User: Which surface of the target does this minibinder cover? The target is a bacterial ABM domain-containing protein.

Target sequence: MNIKTGNVGFHVAFRVPNDDINRMESFLETHQNFMRETHHIEGTVEPVVLCYAVMKSPEFNNPLDPNSGETGHTLYGLTEVYNGPEGVQMHMQLGQQREKMFAELVSLTGAYCVSGIIGAPVIKSM

Starting binder: MSNLEKVRKLKEKFKDYPEKYKALKEMEKAIEKAEKKGEEPSRILLDLLAIFISLFEAEAEKLEQ

Co-folded model of the target and the binder:
Amino acid sequence: MNIKTGNVGFHVAFRVPNDDINRMESFLETHQNFMRETHHIEGTVEPVVLCYAVMKSPEFNNPLDPNSGETGHTLYGLTEVYNGPEGVQMHMQLGQQREKMFAELVSLTGAYCVSGIIGAPVIKSM
Amino acid sequence: MSNLEKVRKLKEKFKDYPEKYKALKEMEKAIEKAEKKGEEPSRILLDLLAIFISLFEAEAEKLEQ
Repeated sequence: MNIKTGNVGFHVAFRVPNDDINRMESFLETHQNFMRETHHIEGTVEPVVLCYAVMKSPEFNNPLDPNSGETGHTLYGLTEVYNGPEGVQMHMQLGQQREKMFAELVSLTGAYCVSGIIGAPVIKSM
Repeated sequence: MSNLEKVRKLKEKFKDYPEKYKALKEMEKAIEKAEKKGEEPSRILLDLLAIFISLFEAEAEKLEQ
């Protein structure tokens, strides 16, 4: 499926000390399993997720130079795109019902979130 | 009504639902901490939590029917 103008997405970025990577990745595994259990990747029955991707990189002292040394933190980006507001709302509702996962999300976001776009329209795509 | 006041009222409404009560307690702690810090990451968390507050409020309204 192609992402188009008017689709709705969100992105959350985390900066995690290397000592806490295992906790963060345990959450990401739980979140991926939740997505696989509750979201469609095609069809007309919401929620349909058009993009679900988690990106990971060491944080480098110079972000443009992997040879510049590392800061001792790891960066994660979680990106999701939905057909529209209905899919986002259903995603949020389903996630809220997974109460242990939801509480961990709140805790990790409070501790390590450094940036985010929450439920915004796609304005450019190809 | 502030988001913190809303969460506190929701905790009362969901007292008989232990897992929802626990989740709302985590939200309350997160809001209190974020408001003390006042930094940009704290504002992102508060924006996200406002969405979940609205979802809990809709759920609470159904309980009162």

Model: It covers a helical face and the neighboring strand, from Gln89 to Ile118. The binder has 65 residues, so any higher number here belongs to the target. Its second helix meets Glu99 and Phe102, and its third spans the patch. All structures and binding effects here are computed, not measured. Each step is compared with the parent, the best design so far.

User: What do A23I and F52Y do?

Model: Binder Ala23 touches target Phe102, while Phe52 lies against Met92, Gln96 and Phe102. Predicted binding is essentially unchanged, so the parent stays. Both new side chains keep the same partners. A few contacts form elsewhere, perhaps offsetting the loss of binder Lys20's salt bridge to Glu99.

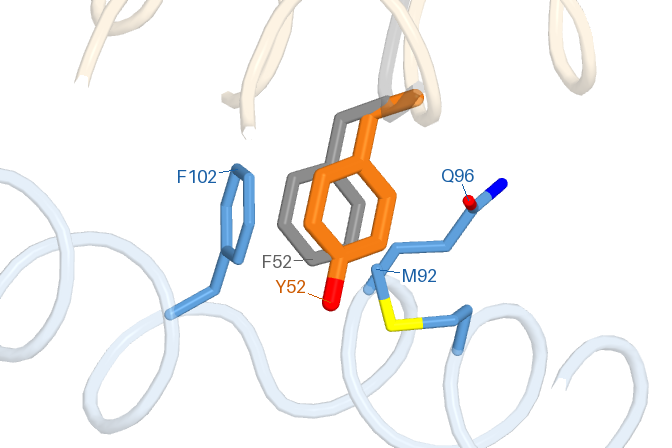
F52Y, with the old side chain gray, the new one orange, and target Met92, Gln96 and Phe102 blue. Only one of the repeated predictions is pictured each time, with dashes for its possible hydrogen bonds; only those that persist from model to model count as bonds in the text.

User: What about E19K, L55P and F56D?

Model: Binder Glu19 meets Glu99; Leu55 covers Met92, Gln93 and Gln96; and Phe56 touches Gln96 and Phe102. This variant severely underperforms in silico. It has no reliable placement on the target. Proline may disrupt the third helix and aspartate removes an aromatic surface, but the effects cannot be separated.

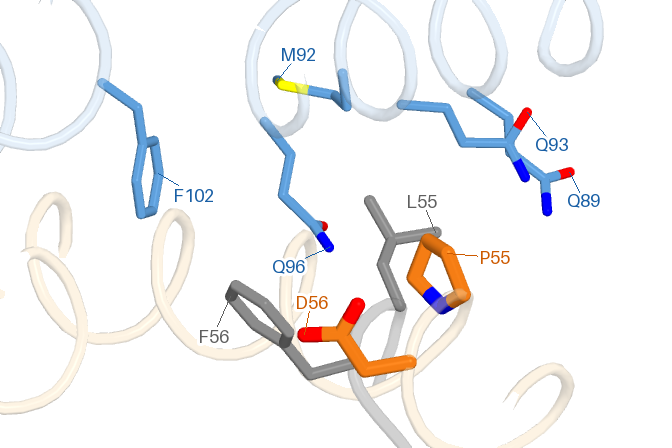
L55P and F56D overlaid on the parent's pose, near target Met92, Gln93, Gln96 and Phe102.

User: And A23I, E26I and F52Y?

Model: Ala23 and Phe52 have the contacts already described, and binder Glu26 only grazes Ala103 and Val106. The trio is predicted to improve binding greatly and becomes the parent. Ile26 rests on Phe102 and Ala103, Ile23 reaches Gln96, Glu99 and Phe102, and Tyr52 keeps the old ring's partners. Only E26I distinguishes this from the first step, so it makes the difference in this background, probably by replacing a charge with hydrocarbon beside a nonpolar patch.

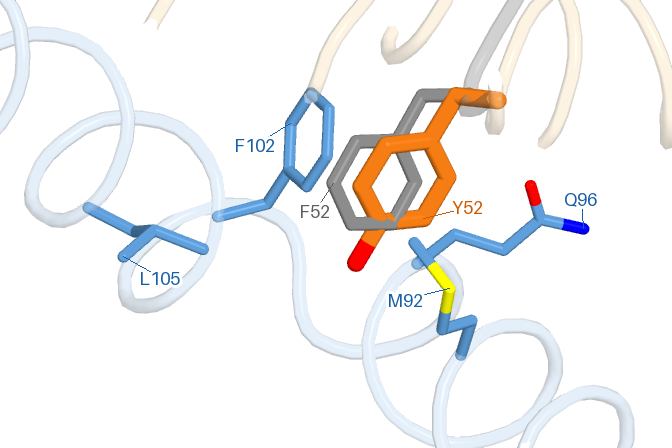
F52Y beside target Met92, Gln96, Phe102 and Leu105.

User: How does I26N fare?

Model: Binder Ile26 covers Phe102 and Ala103. Replacing it is predicted to impair binding sharply, and no dependable pose emerges. Asparagine is similar in size but polar, which suggests that this patch needs a nonpolar partner.

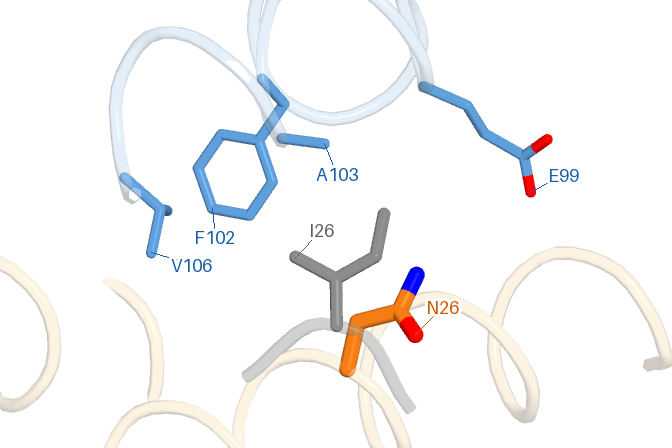
I26N near target Glu99, Phe102, Ala103 and Val106.

User: What happens with L49G?

Model: Binder Leu49 only brushes Phe102 and Val106. The variant underperforms in silico by a wide margin, with no trustworthy bound arrangement. Glycine removes the side chain and loosens the backbone, so it may destabilize the third helix.

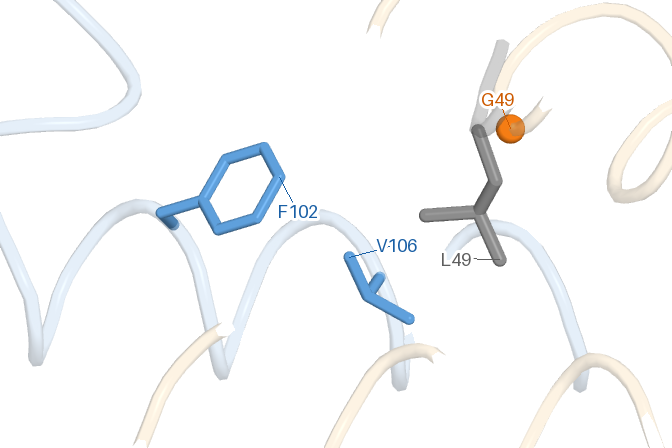
L49G near target Phe102 and Val106.

User: And I23E?

Model: Binder Ile23 sits against Gln96, Glu99 and Phe102. Glutamate is predicted to impair binding severely. It touches and hydrogen-bonds to Gln96 but loses the other two partners. Its negative charge probably suits neither the aromatic ring nor acidic Glu99.

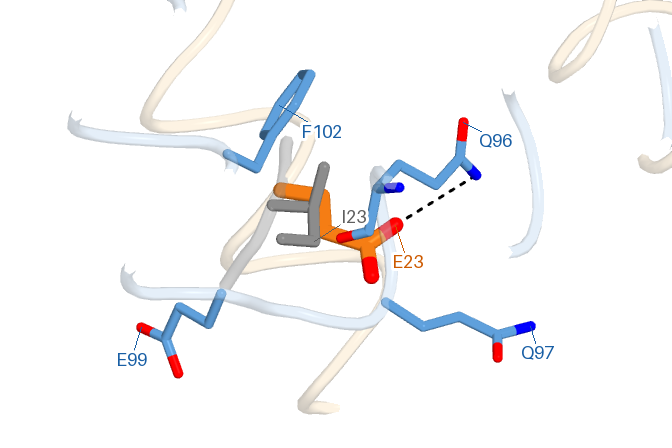
I23E with target Gln96, Gln97, Glu99 and Phe102.

User: What does I23N do?

Model: It replaces the same isoleucine beside Gln96, Glu99 and Phe102, and heavily underperforms in silico. Asn23 hydrogen-bonds to the Gln96 backbone and touches Phe102, while binder Ile26 loses that ring. The new bond apparently cannot repay the lost packing and the cost of stripping water from an amide.

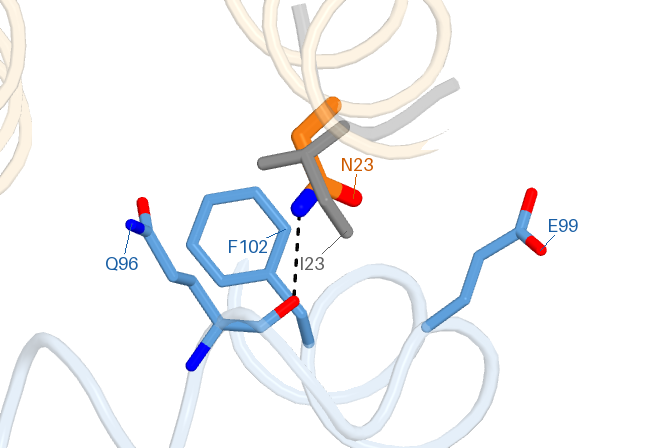
I23N with target Gln96, Glu99 and Phe102.

User: How about I23M, L49R and F56P?

Model: In the parent, Ile23 meets Gln96, Glu99 and Phe102, Leu49 skims Phe102 and Val106, and Phe56 touches Gln96. Together the substitutions are predicted to impair binding greatly. Met23 retains only Phe102, Arg49 finds no lasting partner, and Pro56 touches Gln89 while its backbone hydrogen-bonds to Gln93. Reduced packing, added charge and a distorted helix could each contribute.

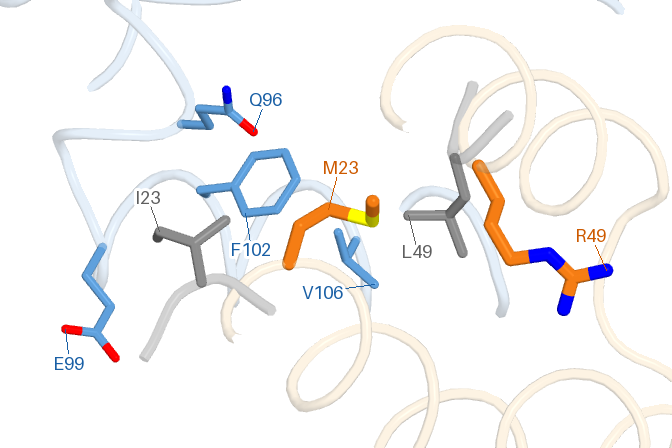
I23M and L49R near target Gln96, Glu99, Phe102 and Val106.

User: What comes of E40V?

Model: Binder Glu40, at the start of the third helix, has no stable contact with the target. The variant outperforms the parent in silico and replaces it. Val40 lies against Val114, and binder Pro41 gains Gly110, Ala111 and Tyr112, although Ile44 loses Gly116. A small nonpolar side chain plausibly helps this end settle against the target's strand.

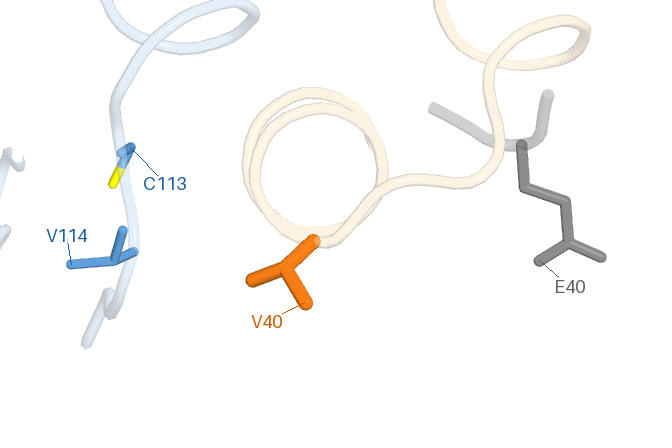
E40V near target Cys113 and Val114, with the earlier binder overlaid on the variant's pose.

User: And L63I?

Model: Binder Leu63, near the chain's end, makes no persistent target contact. The substitution is predicted to impair binding. Ile63 also lacks a partner, and distant Pro41 loses target Tyr112. The contacts offer no clear explanation.

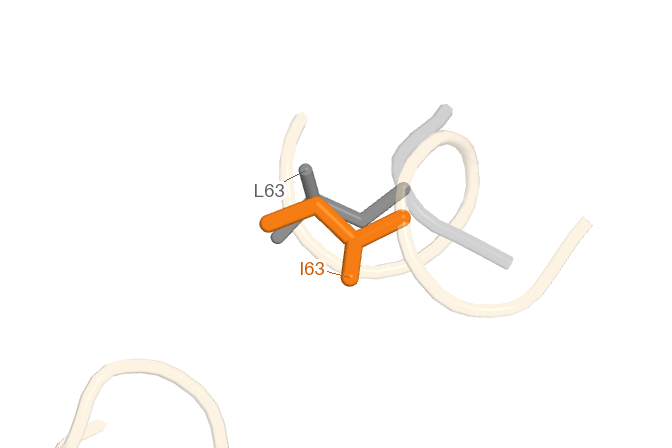
L63I, with no target residue near enough to draw.

User: What about I44V?

Model: Binder Ile44 lies across Cys113, Val114 and Ser115. Valine underperforms it greatly in silico. It keeps Cys113 and Ser115 but trades Val114 for Gly116 and Ile118. Binder Pro41 loses Ala111 and Tyr112, and Leu45 loses Gly110, so shortening the side chain may shift how the helix sits.

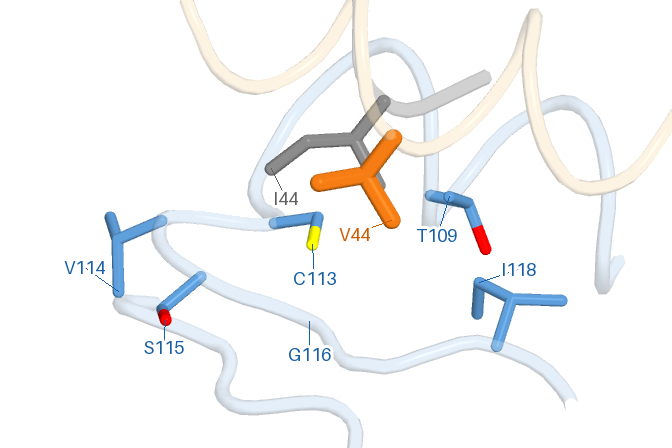
I44V among target Cys113, Val114, Ser115, Gly116 and Ile118.

User: How does I51L compare?

Model: Binder Ile51 bridges Met92 and Ile118. This step underperforms in silico. Leucine keeps both partners, but binder Leu48 loses Ile118 and Pro41 loses Tyr112. Since the two side chains are isomers, the position of the branch probably matters to the fit.

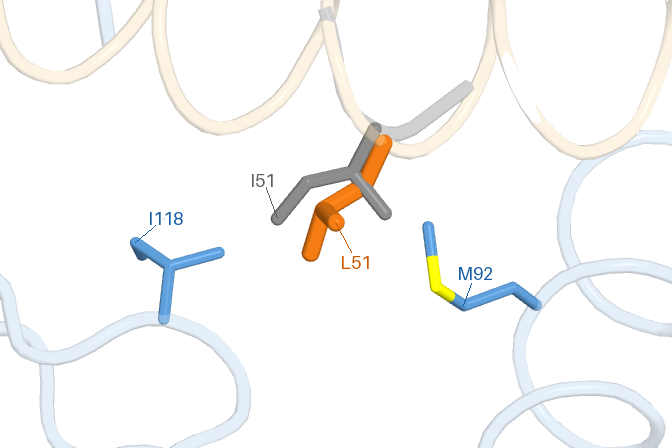
I51L beside target Met92 and Ile118.

User: And Y52F with E59K?

Model: Binder Tyr52 contacts Met92, Gln96 and Phe102, while Glu59 just reaches Gln96. The pair is predicted to impair binding strongly. Phe52 keeps those partners and Lys59 has no steady one, while binder Ile23 loses Glu99 and Pro41 loses Ala111 and Tyr112. The missing hydroxyl, the reversed charge or both could be responsible.

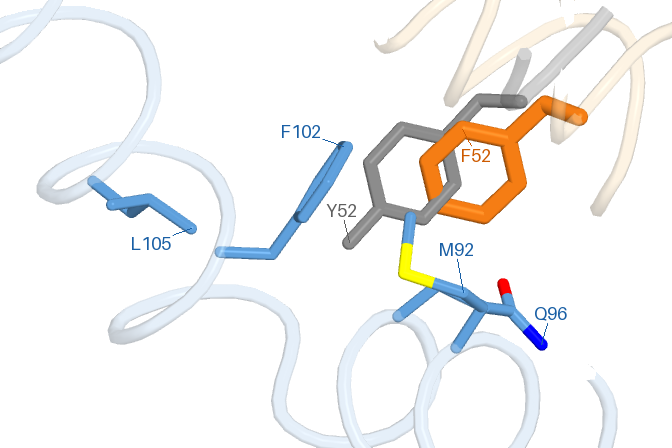
Y52F with target Met92, Gln96, Phe102 and Leu105.

User: What does Y52I do alone?

Model: It removes the ring spanning Met92, Gln96 and Phe102, and the variant underperforms in silico. Ile52 reaches only Phe102, and binder Ile51 loses Met92, though Leu48 picks it up. A broad aromatic side chain seems to cover this surface better than a compact, branched one.

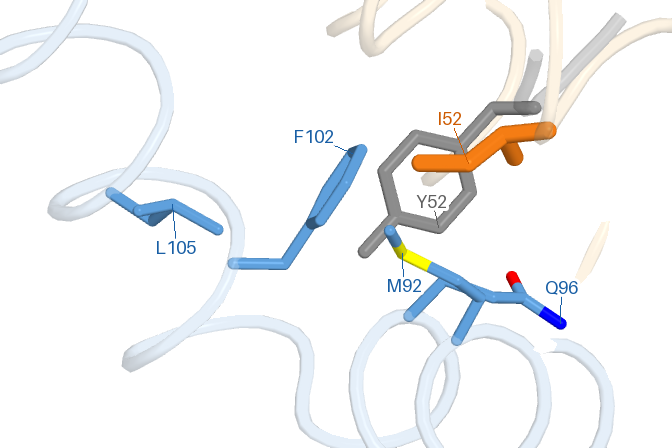
Y52I with target Met92, Gln96, Phe102 and Leu105.

User: How do P41I and L48F fare?

Model: Binder Pro41 nestles against Gly110 through Cys113, and Leu48 touches Ile118. These substitutions are predicted to impair binding severely. Ile41 holds no steady contact, Val40 loses Val114, and Phe48 meets Met92 and Leu105 instead of Ile118. Binder Tyr52 gains a hydrogen bond to the Met92 backbone. Either substitution might lift the start of the helix away.

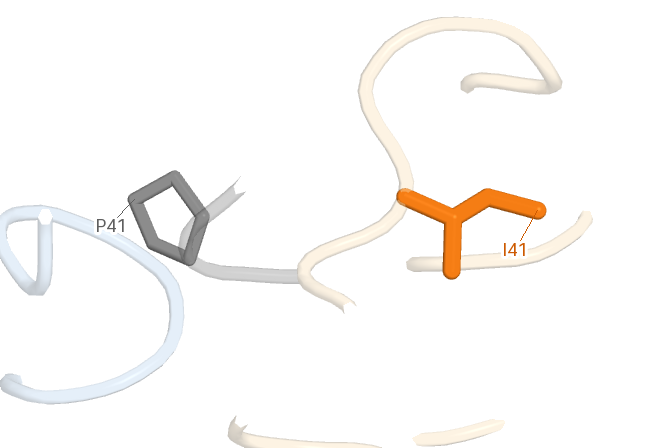
P41I, with the parent overlaid on the variant's pose and no target residue near enough to draw.

User: What about K6R, I23L and I26F?

Model: Binder Lys6, in the first helix, has no regular target partner. Ile23 meets Gln96, Glu99 and Phe102, and Ile26 meets Phe102 and Ala103. In silico, the combination greatly underperforms. Arg6 stays unengaged, Leu23 loses Glu99, and Phe26 adds Val106. Shape may matter as well as hydrophobicity here, although no substitution is isolated.

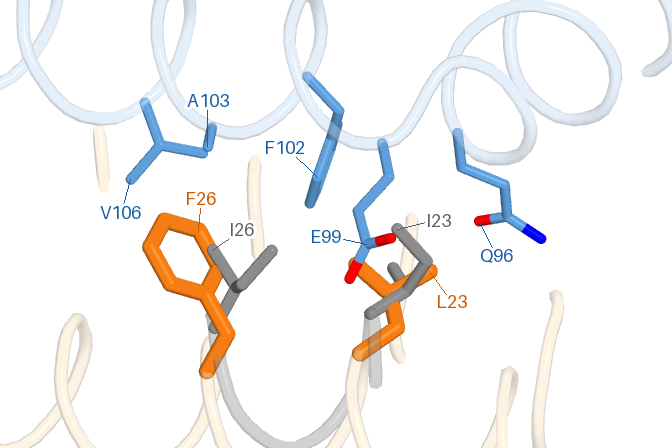
I26F and I23L near target Gln96, Glu99, Phe102, Ala103 and Val106.

User: And K6R with E39G?

Model: Neither Lys6 nor Glu39, in the binder's loop before the third helix, touches the target consistently. The pair is predicted to improve binding and is carried forward. Neither new residue makes steady contact, but binder Lys37 gains a hydrogen bond to the Gly110 backbone, while Pro41 loses Tyr112. Glycine may let the loop turn more easily, though a contribution from Arg6 cannot be excluded.

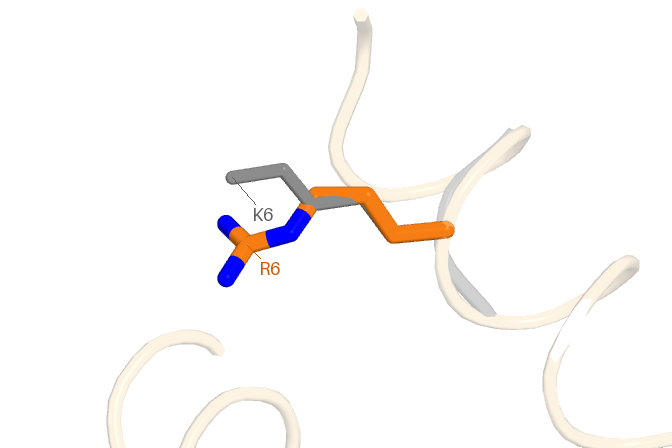
K6R, with no target residue near enough to draw.

User: Which design is best overall?

Model: The one carrying K6R, A23I, E26I, E39G, E40V and F52Y. It far outperforms the starting binder in silico, with a confidently modelled interface.

Final binder: MSNLERVRKLKEKFKDYPEKYKILKIMEKAIEKAEKKGGVPSRILLDLLAIYISLFEAEAEKLEQ

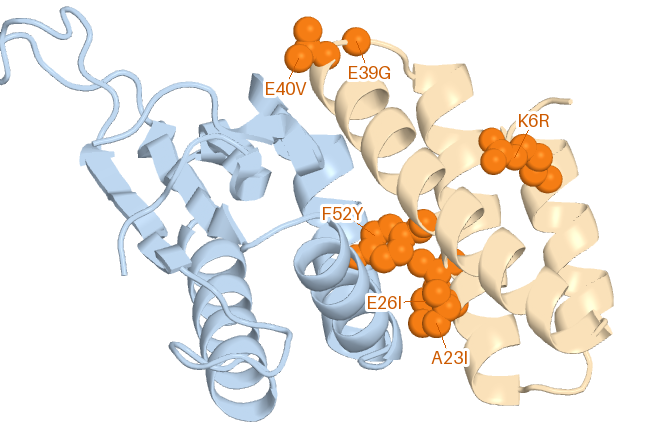
The final complex, with the target pale blue, the binder pale orange and side chains that differ from the start as orange spheres.

User: What does this target want from a binder?

Model: The predictions favor closely fitted nonpolar side chains. Around target Phe102, that means isoleucine at binder positions 23 and 26, alongside Met27, and an aromatic ring at 52, here tyrosine. Along target Gly110 to Ser115, they favor Val40, Pro41 and Ile44, with Lys37 bonding to the backbone when Arg6 and Gly39 are present together. Binder Ile51 suits the span between target Met92 and Ile118, and Leu49 is worth keeping despite its light contact.

They disfavor polar or acidic residues at 23 and 26, even where a hydrogen bond forms, as well as glycine at 49 and the combinations that put proline late in the third helix. Even conservative swaps at 44, 51 and 63 are predicted to weaken binding, so a similar side chain should not be assumed interchangeable.